Antibody Fv variants against a bacterial DUF503 domain-containing protein

The starting Fv covered a largely acidic surface of a bacterial DUF503 domain-containing protein, spanning helices, loops and neighbouring strands, with arginines and hydrophobic side chains among the carboxylates.

Target sequence: MVVAVLELTLTFYAESLKDKRSVVKRVLSRARSEFNVSAAEVDELDNPGGAVVAFSSVGSDRRYLEGQIMKLEEFVDRLEIAEIVDAHRELLNL

Starting design: VH: QVQLQQPGAELVKPGASVKLSCKASGYTFTNYDMHWVKQRPGRGLEWIGRIIPRLDLTKYNEKFKSKATLTVDKPSSTAYMQLSSLTSEDSAVYYCARGGKNNIIALGYWGQGTTVTVSS VL: QAVVTQESALTTSPGETVTLTCRSSTGDLTEDHPVNWVQEKPDHLFTGLIGGDNERFPGVPARFSGSLIGNKAALTITGAQTEDEAIYFCALKTEKQKVFGGGTKLTVL

The predicted pose of the binder on its target:
Amino acid sequence: MVVAVLELTLTFYAESLKDKRSVVKRVLSRARSEFNVSAAEVDELDNPGGAVVAFSSVGSDRRYLEGQIMKLEEFVDRLEIAEIVDAHRELLNL
Amino acid sequence: QVQLQQPGAELVKPGASVKLSCKASGYTFTNYDMHWVKQRPGRGLEWIGRIIPRLDLTKYNEKFKSKATLTVDKPSSTAYMQLSSLTSEDSAVYYCARGGKNNIIALGYWGQGTTVTVSS
Amino acid sequence: QAVVTQESALTTSPGETVTLTCRSSTGDLTEDHPVNWVQEKPDHLFTGLIGGDNERFPGVPARFSGSLIGNKAALTITGAQTEDEAIYFCALKTEKQKVFGGGTKLTVL
Repeated sequence: MVVAVLELTLTFYAESLKDKRSVVKRVLSRARSEFNVSAAEVDELDNPGGAVVAFSSVGSDRRYLEGQIMKLEEFVDRLEIAEIVDAHRELLNL
Repeated sequence: QVQLQQPGAELVKPGASVKLSCKASGYTFTNYDMHWVKQRPGRGLEWIGRIIPRLDLTKYNEKFKSKATLTVDKPSSTAYMQLSSLTSEDSAVYYCARGGKNNIIALGYWGQGTTVTVSS
Repeated sequence: QAVVTQESALTTSPGETVTLTCRSSTGDLTEDHPVNWVQEKPDHLFTGLIGGDNERFPGVPARFSGSLIGNKAALTITGAQTEDEAIYFCALKTEKQKVFGGGTKLTVL
């Protein structure tokens, strides 16, 4: 069993935590509608100007999962809702 | 009124470096990314990179990673691009451009460009 | 190696509606592919027209609009005017890089 994890550090211009949560919700919602992934904000929760979001999926094919998280990162970047300032990718054999 | 002021021209020799400036006014400098674009006659536009002034954080087009260095001076609201090891291929007009709020691809406001001429 | 393709030249007349298109070599453009439109007038005068949200930048005339037509991005000028004679570039992000189209020279006769 292979588990893929993609962690993205995002920045954006928001004046309040309410505005930030709207931005983050859009990123997570668009990603889940296009990809079969679990998604959540996982860090920087109290930072109006940034967030860390994570995505995960499970499968049996390592190459397929690697391709999926690469496409997911490109998708989030292409949306132009937030700027990706760091990305961490990990595949776990369990 | 958003304005981006650039020097009109720079004449430089091959092998030298040049530092181009872009003085921003009419908005909060740290609230927007600054982009740099190259234009050669008849060859369209090439994106060089962008800097996030709030984070002092850069991203480059792979073609320009060893050519261009982007910096900012926040107190003066000025963005800089240094071009190194100049060749004739670097002769072009260079623009700074600012995007919209939460719309970072949309280059709405442009400087008038600096014409860099690399000649012996 | 992404290529963004635009018509190289178009001719229109004052009062006509004209549509410029923008296509990516990496695939079809959808609602998830923001496209920026910019205008170049003589002496290197660049002005952003349309943001990736298809909103006009401040001061841009209402005759300019951005849209998605089929698998391409489109800039429509409804009721072209002689001052609209210019070069129009689209820009989009592909393979994590901002890429400009080659530009469309619009002539208004």

All structures, and the effect of each change on binding, were computed rather than measured. Binder residues carry the prefix H: (heavy) or L: (light), target residues have no prefix, and numbering is sequential along each chain.

Trial 1. H:Asp33Glu + H:Arg54Tyr altered an aspartate near the like-charged Glu83 and an arginine hydrogen-bonded to Thr11. Predicted affinity fell relative to the starting design. No reliable complex was modelled, so the cause remained unclear.

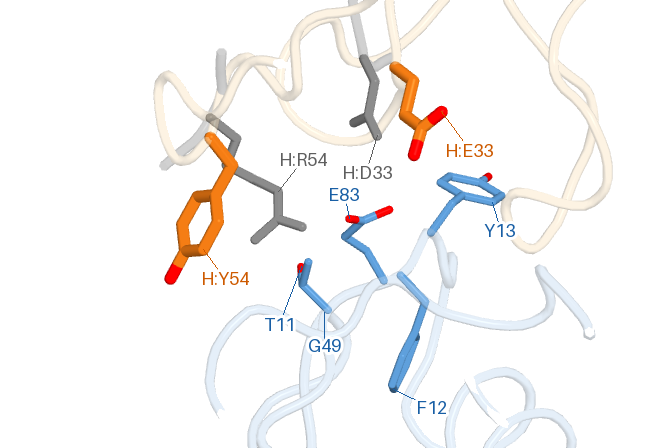
H:Asp33Glu + H:Arg54Tyr near Thr11, Tyr13 and Glu83, with old side chains gray, new ones orange and target residues blue. Only one of the repeated predictions is pictured each time, with dashes for its possible hydrogen bonds; the text counts only contacts that most of the models share.

Trial 2. H:Arg54Leu + L:Glu31Trp replaced the same partner of Thr11 and a glutamate that grazed Arg30. The pair was predicted to weaken binding. The Fv could not be placed reliably; loss of the arginine's hydrogen bond may have contributed here and in trial 1.

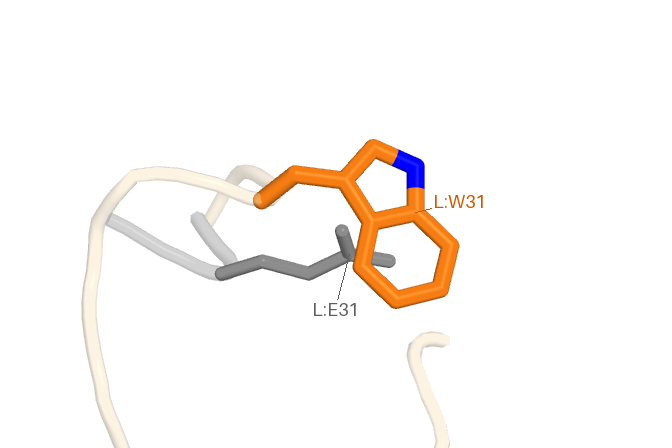
L:Glu31Trp, with no target residue near enough to draw.

Trial 3. H:Leu55Pro changed a CDR-H2 leucine resting against Thr11. Predicted affinity dropped. No dependable pose emerged, possibly because proline removed that packing or distorted the loop.

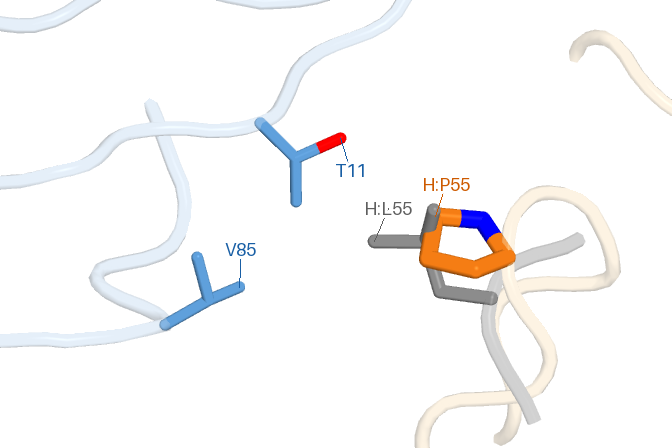
H:Leu55Pro beside Thr11 and Val85.

Trial 4. L:Lys96Tyr replaced a CDR-L3 lysine that formed a salt bridge with Glu73 but lay near the positive Arg89. Predicted affinity rose sharply, and the variant became the running best. Tyrosine lay against Glu73, Glu74 and Asp77 and hydrogen-bonded to the Glu74 backbone. Broader helix contact and relief of repulsion probably outweighed the lost salt bridge.

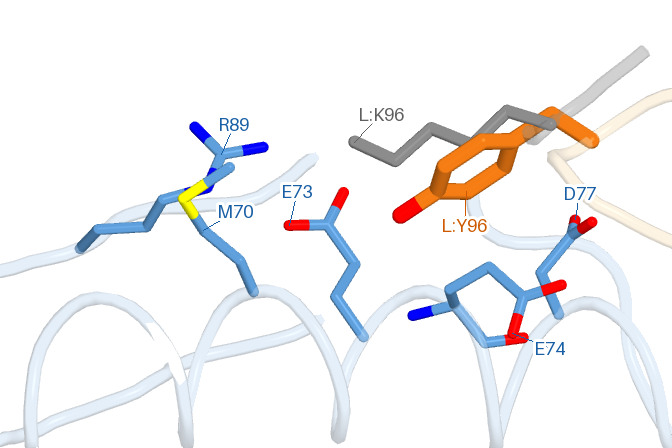
L:Lys96Tyr with Glu73, Glu74, Asp77 and Arg89.

Trial 5. H:Asn31Asp + H:Ile105Asn changed residues packed against Tyr13 and Glu80, respectively. Together they were predicted to strengthen binding, and both were carried forward. The new side chains kept the same partners, so the contacts did not explain the gain.

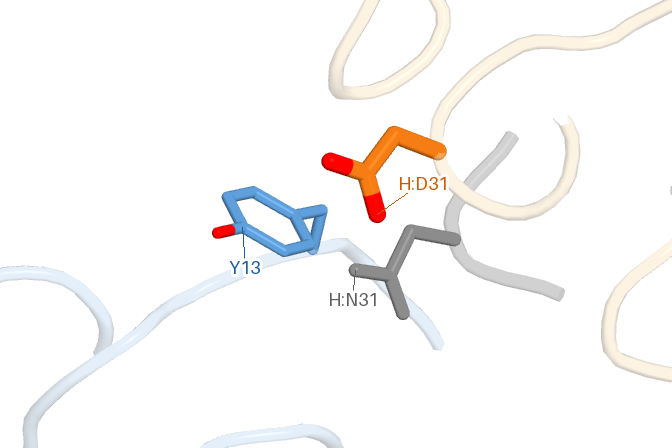
H:Asn31Asp beside Tyr13.

Trial 6. H:Ile52Phe + H:Asn103Leu replaced residues touching Glu83 and Glu80, respectively. Predicted affinity fell steeply. Leucine stayed against Glu80, but phenylalanine met Thr11, while H:Leu55 lost Thr11 and H:Lys59 lost its salt bridge to Asp77. The larger ring may have displaced its CDR-H2 neighbours.

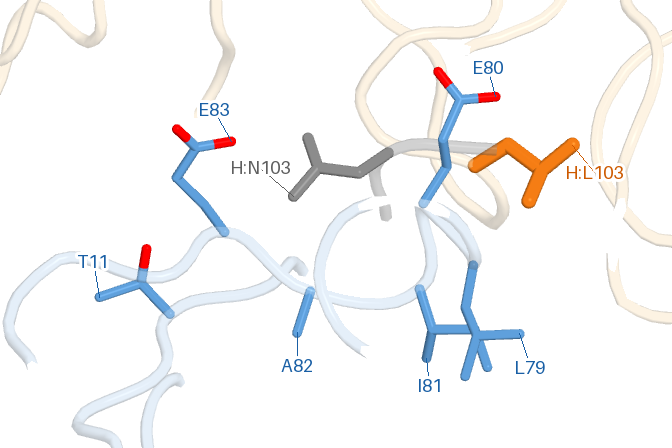
H:Asn103Leu with Glu80, Ile81 and Glu83.

Trial 7. H:Lys101Leu + L:Pro34Lys changed a lysine lying against Tyr13 and a proline against Leu79. Binding was predicted to weaken greatly. Both contacts survived and L:Lys34 also reached Glu80, but its charge sat near Arg26, a plausible source of repulsion.

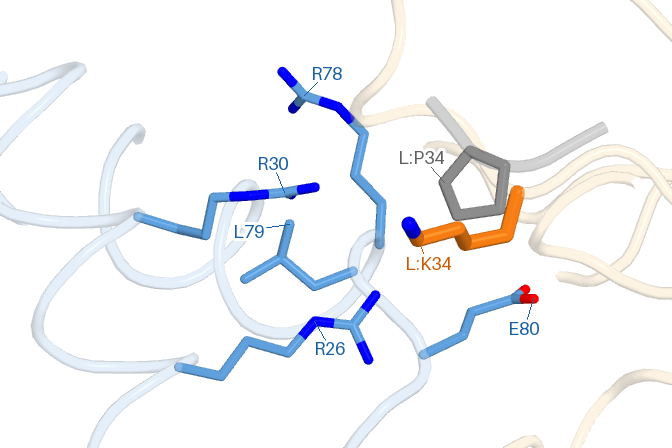
L:Pro34Lys with Arg26, Leu79 and Glu80.

Trial 8. L:Tyr96Leu replaced the tyrosine that covered Glu73, Glu74 and Asp77 and bonded to the Glu74 backbone. A large fall in predicted affinity followed. Leucine touched the same residues, but the hydrogen bond disappeared, as did one from the L:Glu95 backbone to Glu74. Packing alone appeared insufficient here.

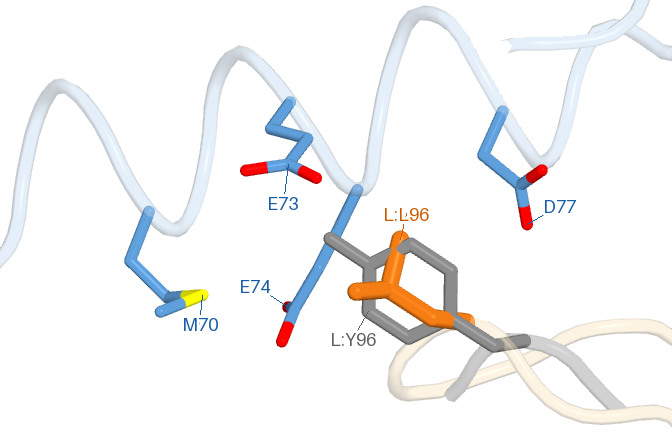
L:Tyr96Leu with Glu73, Glu74 and Asp77.

Trial 9. H:Lys101Arg + L:Asp53Tyr altered the lysine on Tyr13 and a CDR-L2 aspartate without a persistent target contact. Predicted affinity rose, giving a new running best. Arginine retained Tyr13 and formed a salt bridge with Glu15, while tyrosine met Arg26 and Ile81 and hydrogen-bonded to the Leu79 backbone. The longer reach of either side chain could account for the gain.

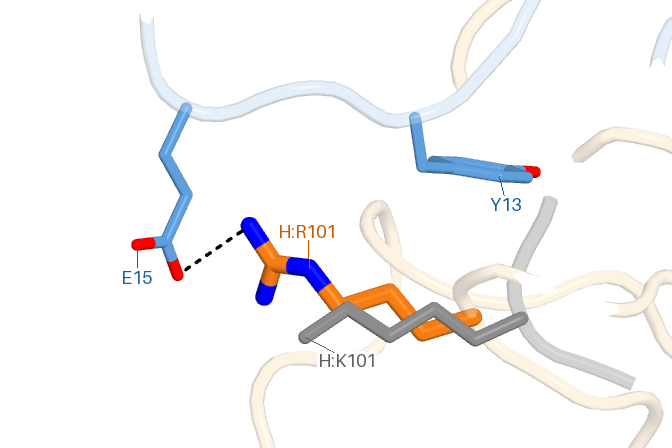
H:Lys101Arg with Tyr13 and Glu15.

Trial 10. H:Tyr32Met + H:Ile104Pro replaced a tyrosine that only brushed Tyr13 and an isoleucine that contacted Glu80, Ala82 and Glu83, with a backbone-to-backbone hydrogen bond to Glu80. The changes were predicted to strengthen binding and were kept. Methionine packed against Tyr13, while proline, lacking an amide hydrogen, retained only Glu83. Elsewhere, H:Asp33 gained packing with Glu83 and H:Arg54 with Thr11, and the L:Glu31 backbone bonded to Arg30. These gains may have outweighed the losses, which included the H:Lys59 salt bridge and L:Asp32's neighbour L:His33 packing against Arg78.

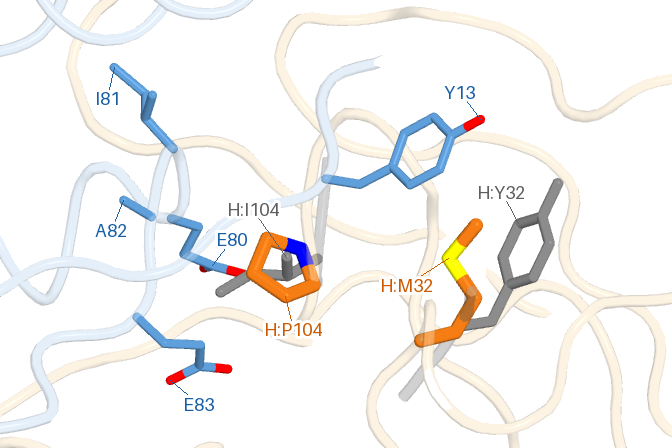
H:Tyr32Met + H:Ile104Pro with Tyr13, Glu80 and Glu83.

Trial 11. H:Ile52Arg + H:Asn105Ser changed an isoleucine touching Thr11 and Glu83 and an asparagine on Glu80. Predicted affinity dropped markedly. Arginine contacted Glu83 and hydrogen-bonded to Tyr13, but serine scarcely reached Glu80, and H:Asp31 left Tyr13 and approached the like-charged Glu15. The rearrangement apparently cost more than its new polar bonds returned.

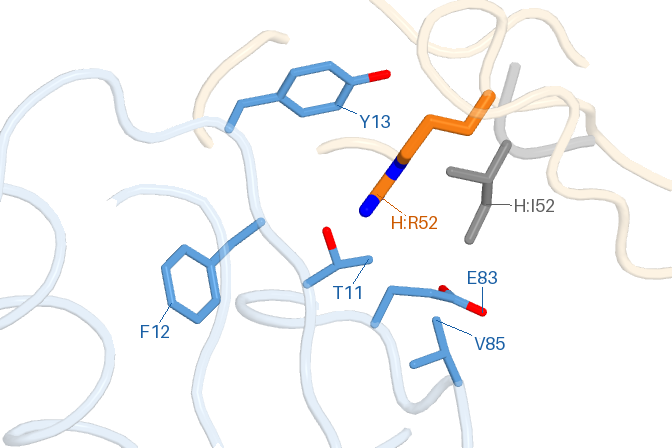
H:Ile52Arg with Thr11, Tyr13 and Glu83.

Trial 12. H:Arg101His + L:Pro34Phe replaced an arginine, by then packed against and hydrogen-bonded to Tyr13, and a proline on Leu79 and Glu80. The pair was predicted to weaken binding substantially. Histidine touched Tyr13 and bonded to Glu15, while phenylalanine kept only Glu80. Despite some new contacts elsewhere, H:Arg54 and H:Leu55 lost their Thr11 packing and H:Asn103 its bond to Glu80, suggesting a poorer overall fit.

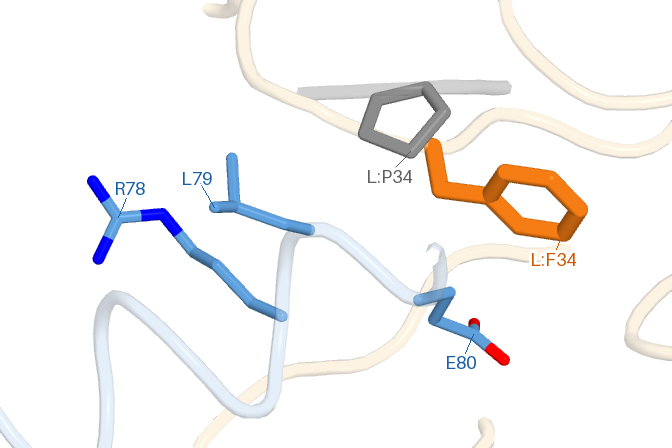
L:Pro34Phe with Arg78, Leu79 and Glu80.

Trial 13. H:Asp33Ser + L:Lys93Phe changed the aspartate against Glu83 and a lysine that lay along Asp77, Arg78 and Glu80, with a salt bridge to Asp77 and a backbone hydrogen bond to Glu80. Predicted affinity fell far below the running best. No trustworthy complex emerged; removing a positive charge from this acidic patch was a plausible cause.

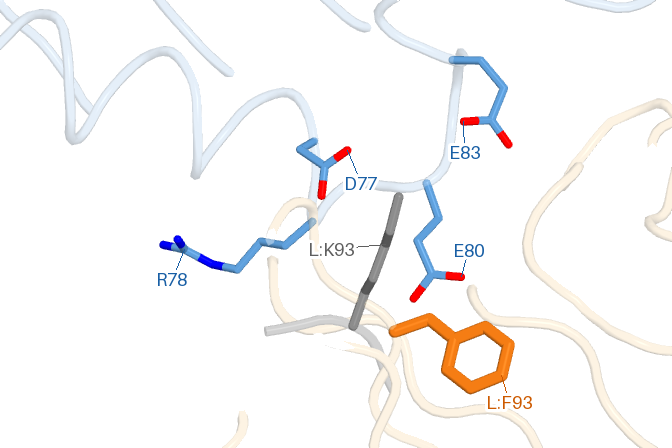
L:Lys93Phe overlaid on the earlier design's pose, with Asp77, Arg78 and Glu80.

Trial 14. L:Pro34Glu + L:Lys93Arg altered the proline on Leu79 and Glu80 and the same lysine. Much weaker binding was predicted, and the pose was uncertain. Arginine preserved the charge, so its bulk, or repulsion between the new glutamate and Glu80, may have been responsible.

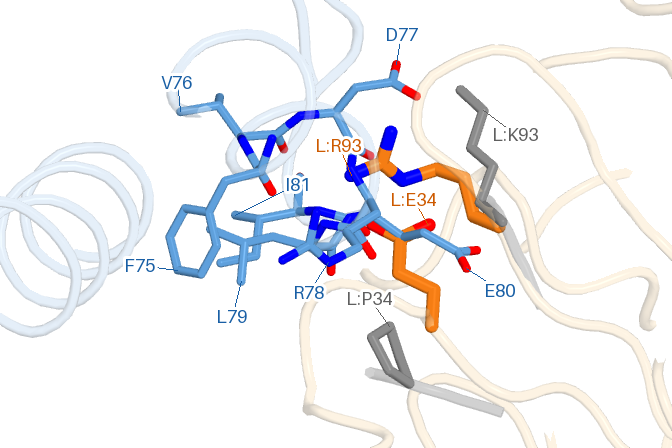
L:Pro34Glu + L:Lys93Arg overlaid on the earlier design's pose, with Asp77, Leu79 and Glu80.

Trial 15. L:Tyr96Lys exchanged the tyrosine on Glu73, Glu74 and Asp77 for the original residue. Predicted affinity fell sharply. Lysine regained the Glu73 salt bridge but again neared Arg89 and lacked the bond to Glu74. With trials 4 and 8, this suggested that the site favored a ring bearing a hydrogen-bonding group.

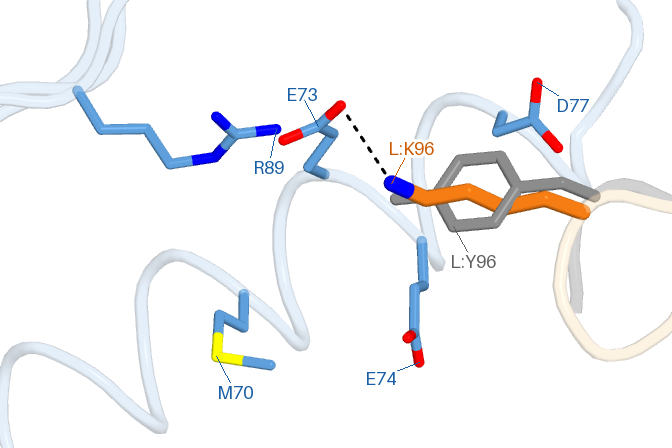
L:Tyr96Lys with Glu73, Glu74 and Arg89.

Trial 16. H:Lys59Leu + H:Pro104Lys replaced a lysine that no longer held a stable contact and the proline on Glu83. The changes were predicted to weaken binding severely. Without a reliable pose the reason stayed open, although losing proline may have loosened CDR-H3.

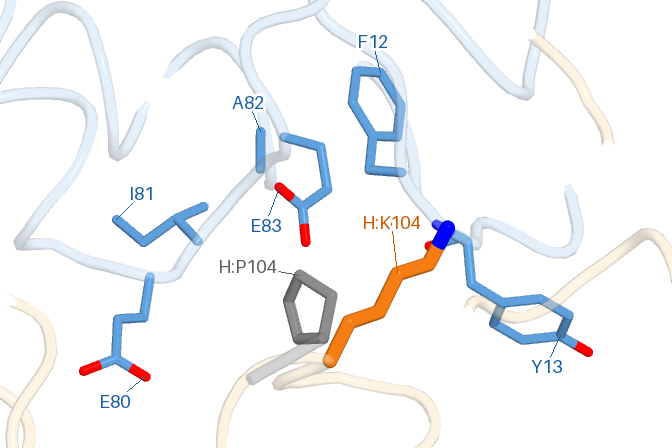
H:Pro104Lys overlaid on the earlier design's pose, with Tyr13, Glu80 and Glu83.

Trial 17. H:Asn105Pro + L:His33Arg changed the asparagine on Glu80 and a histidine hydrogen-bonded to Arg78. Predicted affinity declined steeply. Proline still touched Glu80, but the new arginine lay against the like-charged Arg78, H:Asn103 lost its bond to Glu80, and packing at Thr11 and Glu83 diminished. Repulsion, an altered loop backbone or both could explain the fall.

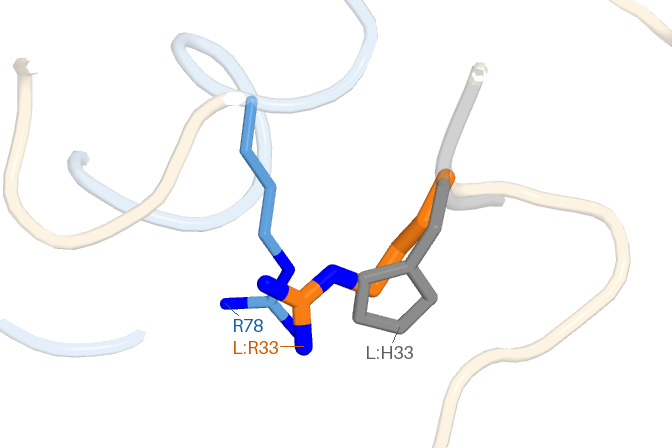
L:His33Arg beside Arg78.

Trial 18. L:Tyr53Val + L:Lys93Asn replaced a tyrosine that touched Arg30 and bonded to the Leu79 backbone, and the lysine paired with Asp77. The predicted loss of affinity was large. The complex could not be modelled with confidence, perhaps because valine lacks the hydroxyl and asparagine the charge that those interactions used.

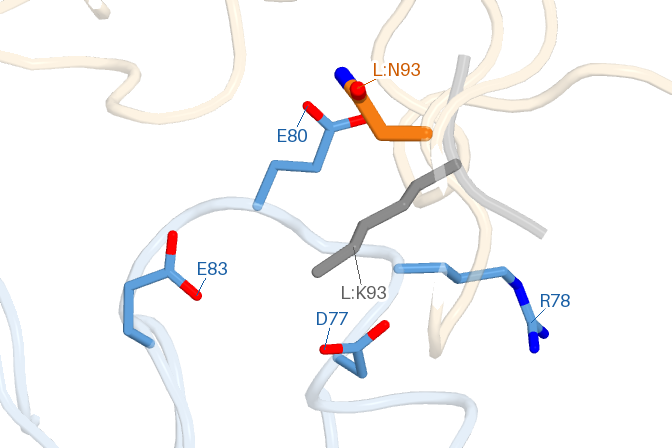
L:Lys93Asn overlaid on the earlier design's pose, with Asp77, Arg78 and Glu80.

The best design overall was that of trial 10, predicted to bind far more strongly than the start. It carried H:Asn31Asp + H:Tyr32Met + H:Lys101Arg + H:Ile104Pro + H:Ile105Asn + L:Asp53Tyr + L:Lys96Tyr.

Final design: VH: QVQLQQPGAELVKPGASVKLSCKASGYTFTDMDMHWVKQRPGRGLEWIGRIIPRLDLTKYNEKFKSKATLTVDKPSSTAYMQLSSLTSEDSAVYYCARGGRNNPNALGYWGQGTTVTVSS VL: QAVVTQESALTTSPGETVTLTCRSSTGDLTEDHPVNWVQEKPDHLFTGLIGGYNERFPGVPARFSGSLIGNKAALTITGAQTEDEAIYFCALKTEYQKVFGGGTKLTVL

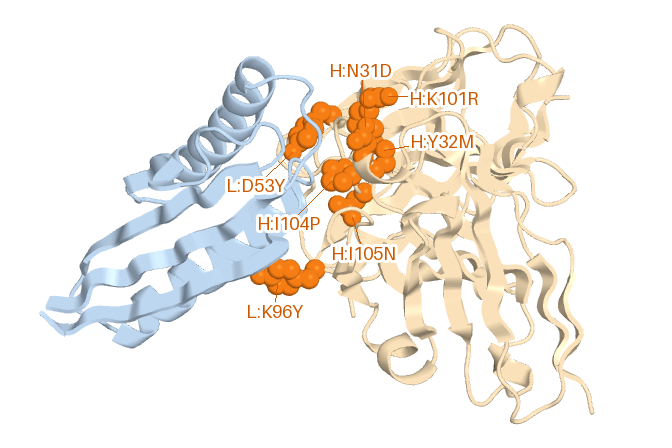
The final complex, with the target pale blue, the binder pale orange and side chains that differ from the start as orange spheres.

The predictions most clearly favored L:Tyr96, an aromatic side chain able both to cover the acidic helix and to bond to the Glu74 backbone. The other light-chain preferences were less certain, resting on paired changes: positive L:Lys93 at Asp77, compact L:Pro34 on Leu79, hydrogen-bonding L:His33 at Arg78, and L:Tyr53 reaching the Leu79 backbone.

On the heavy chain, the predictions favored aliphatic H:Ile52 and H:Leu55 with hydrogen-bonding H:Arg54 around Thr11, and H:Asp31 with the long H:Met32 and H:Arg101 around Tyr13. Neutral, polar H:Asn103 and H:Asn105 suited Glu80, and rigid H:Pro104 suited Glu83, although of these positions only H:Leu55 was changed alone. The predictions disfavored proline in its place, leucine or lysine in place of L:Tyr96, and variants that added bulk at H:Ile52 or L:Pro34 or brought positive charge close to Arg26, Arg78 or Arg89.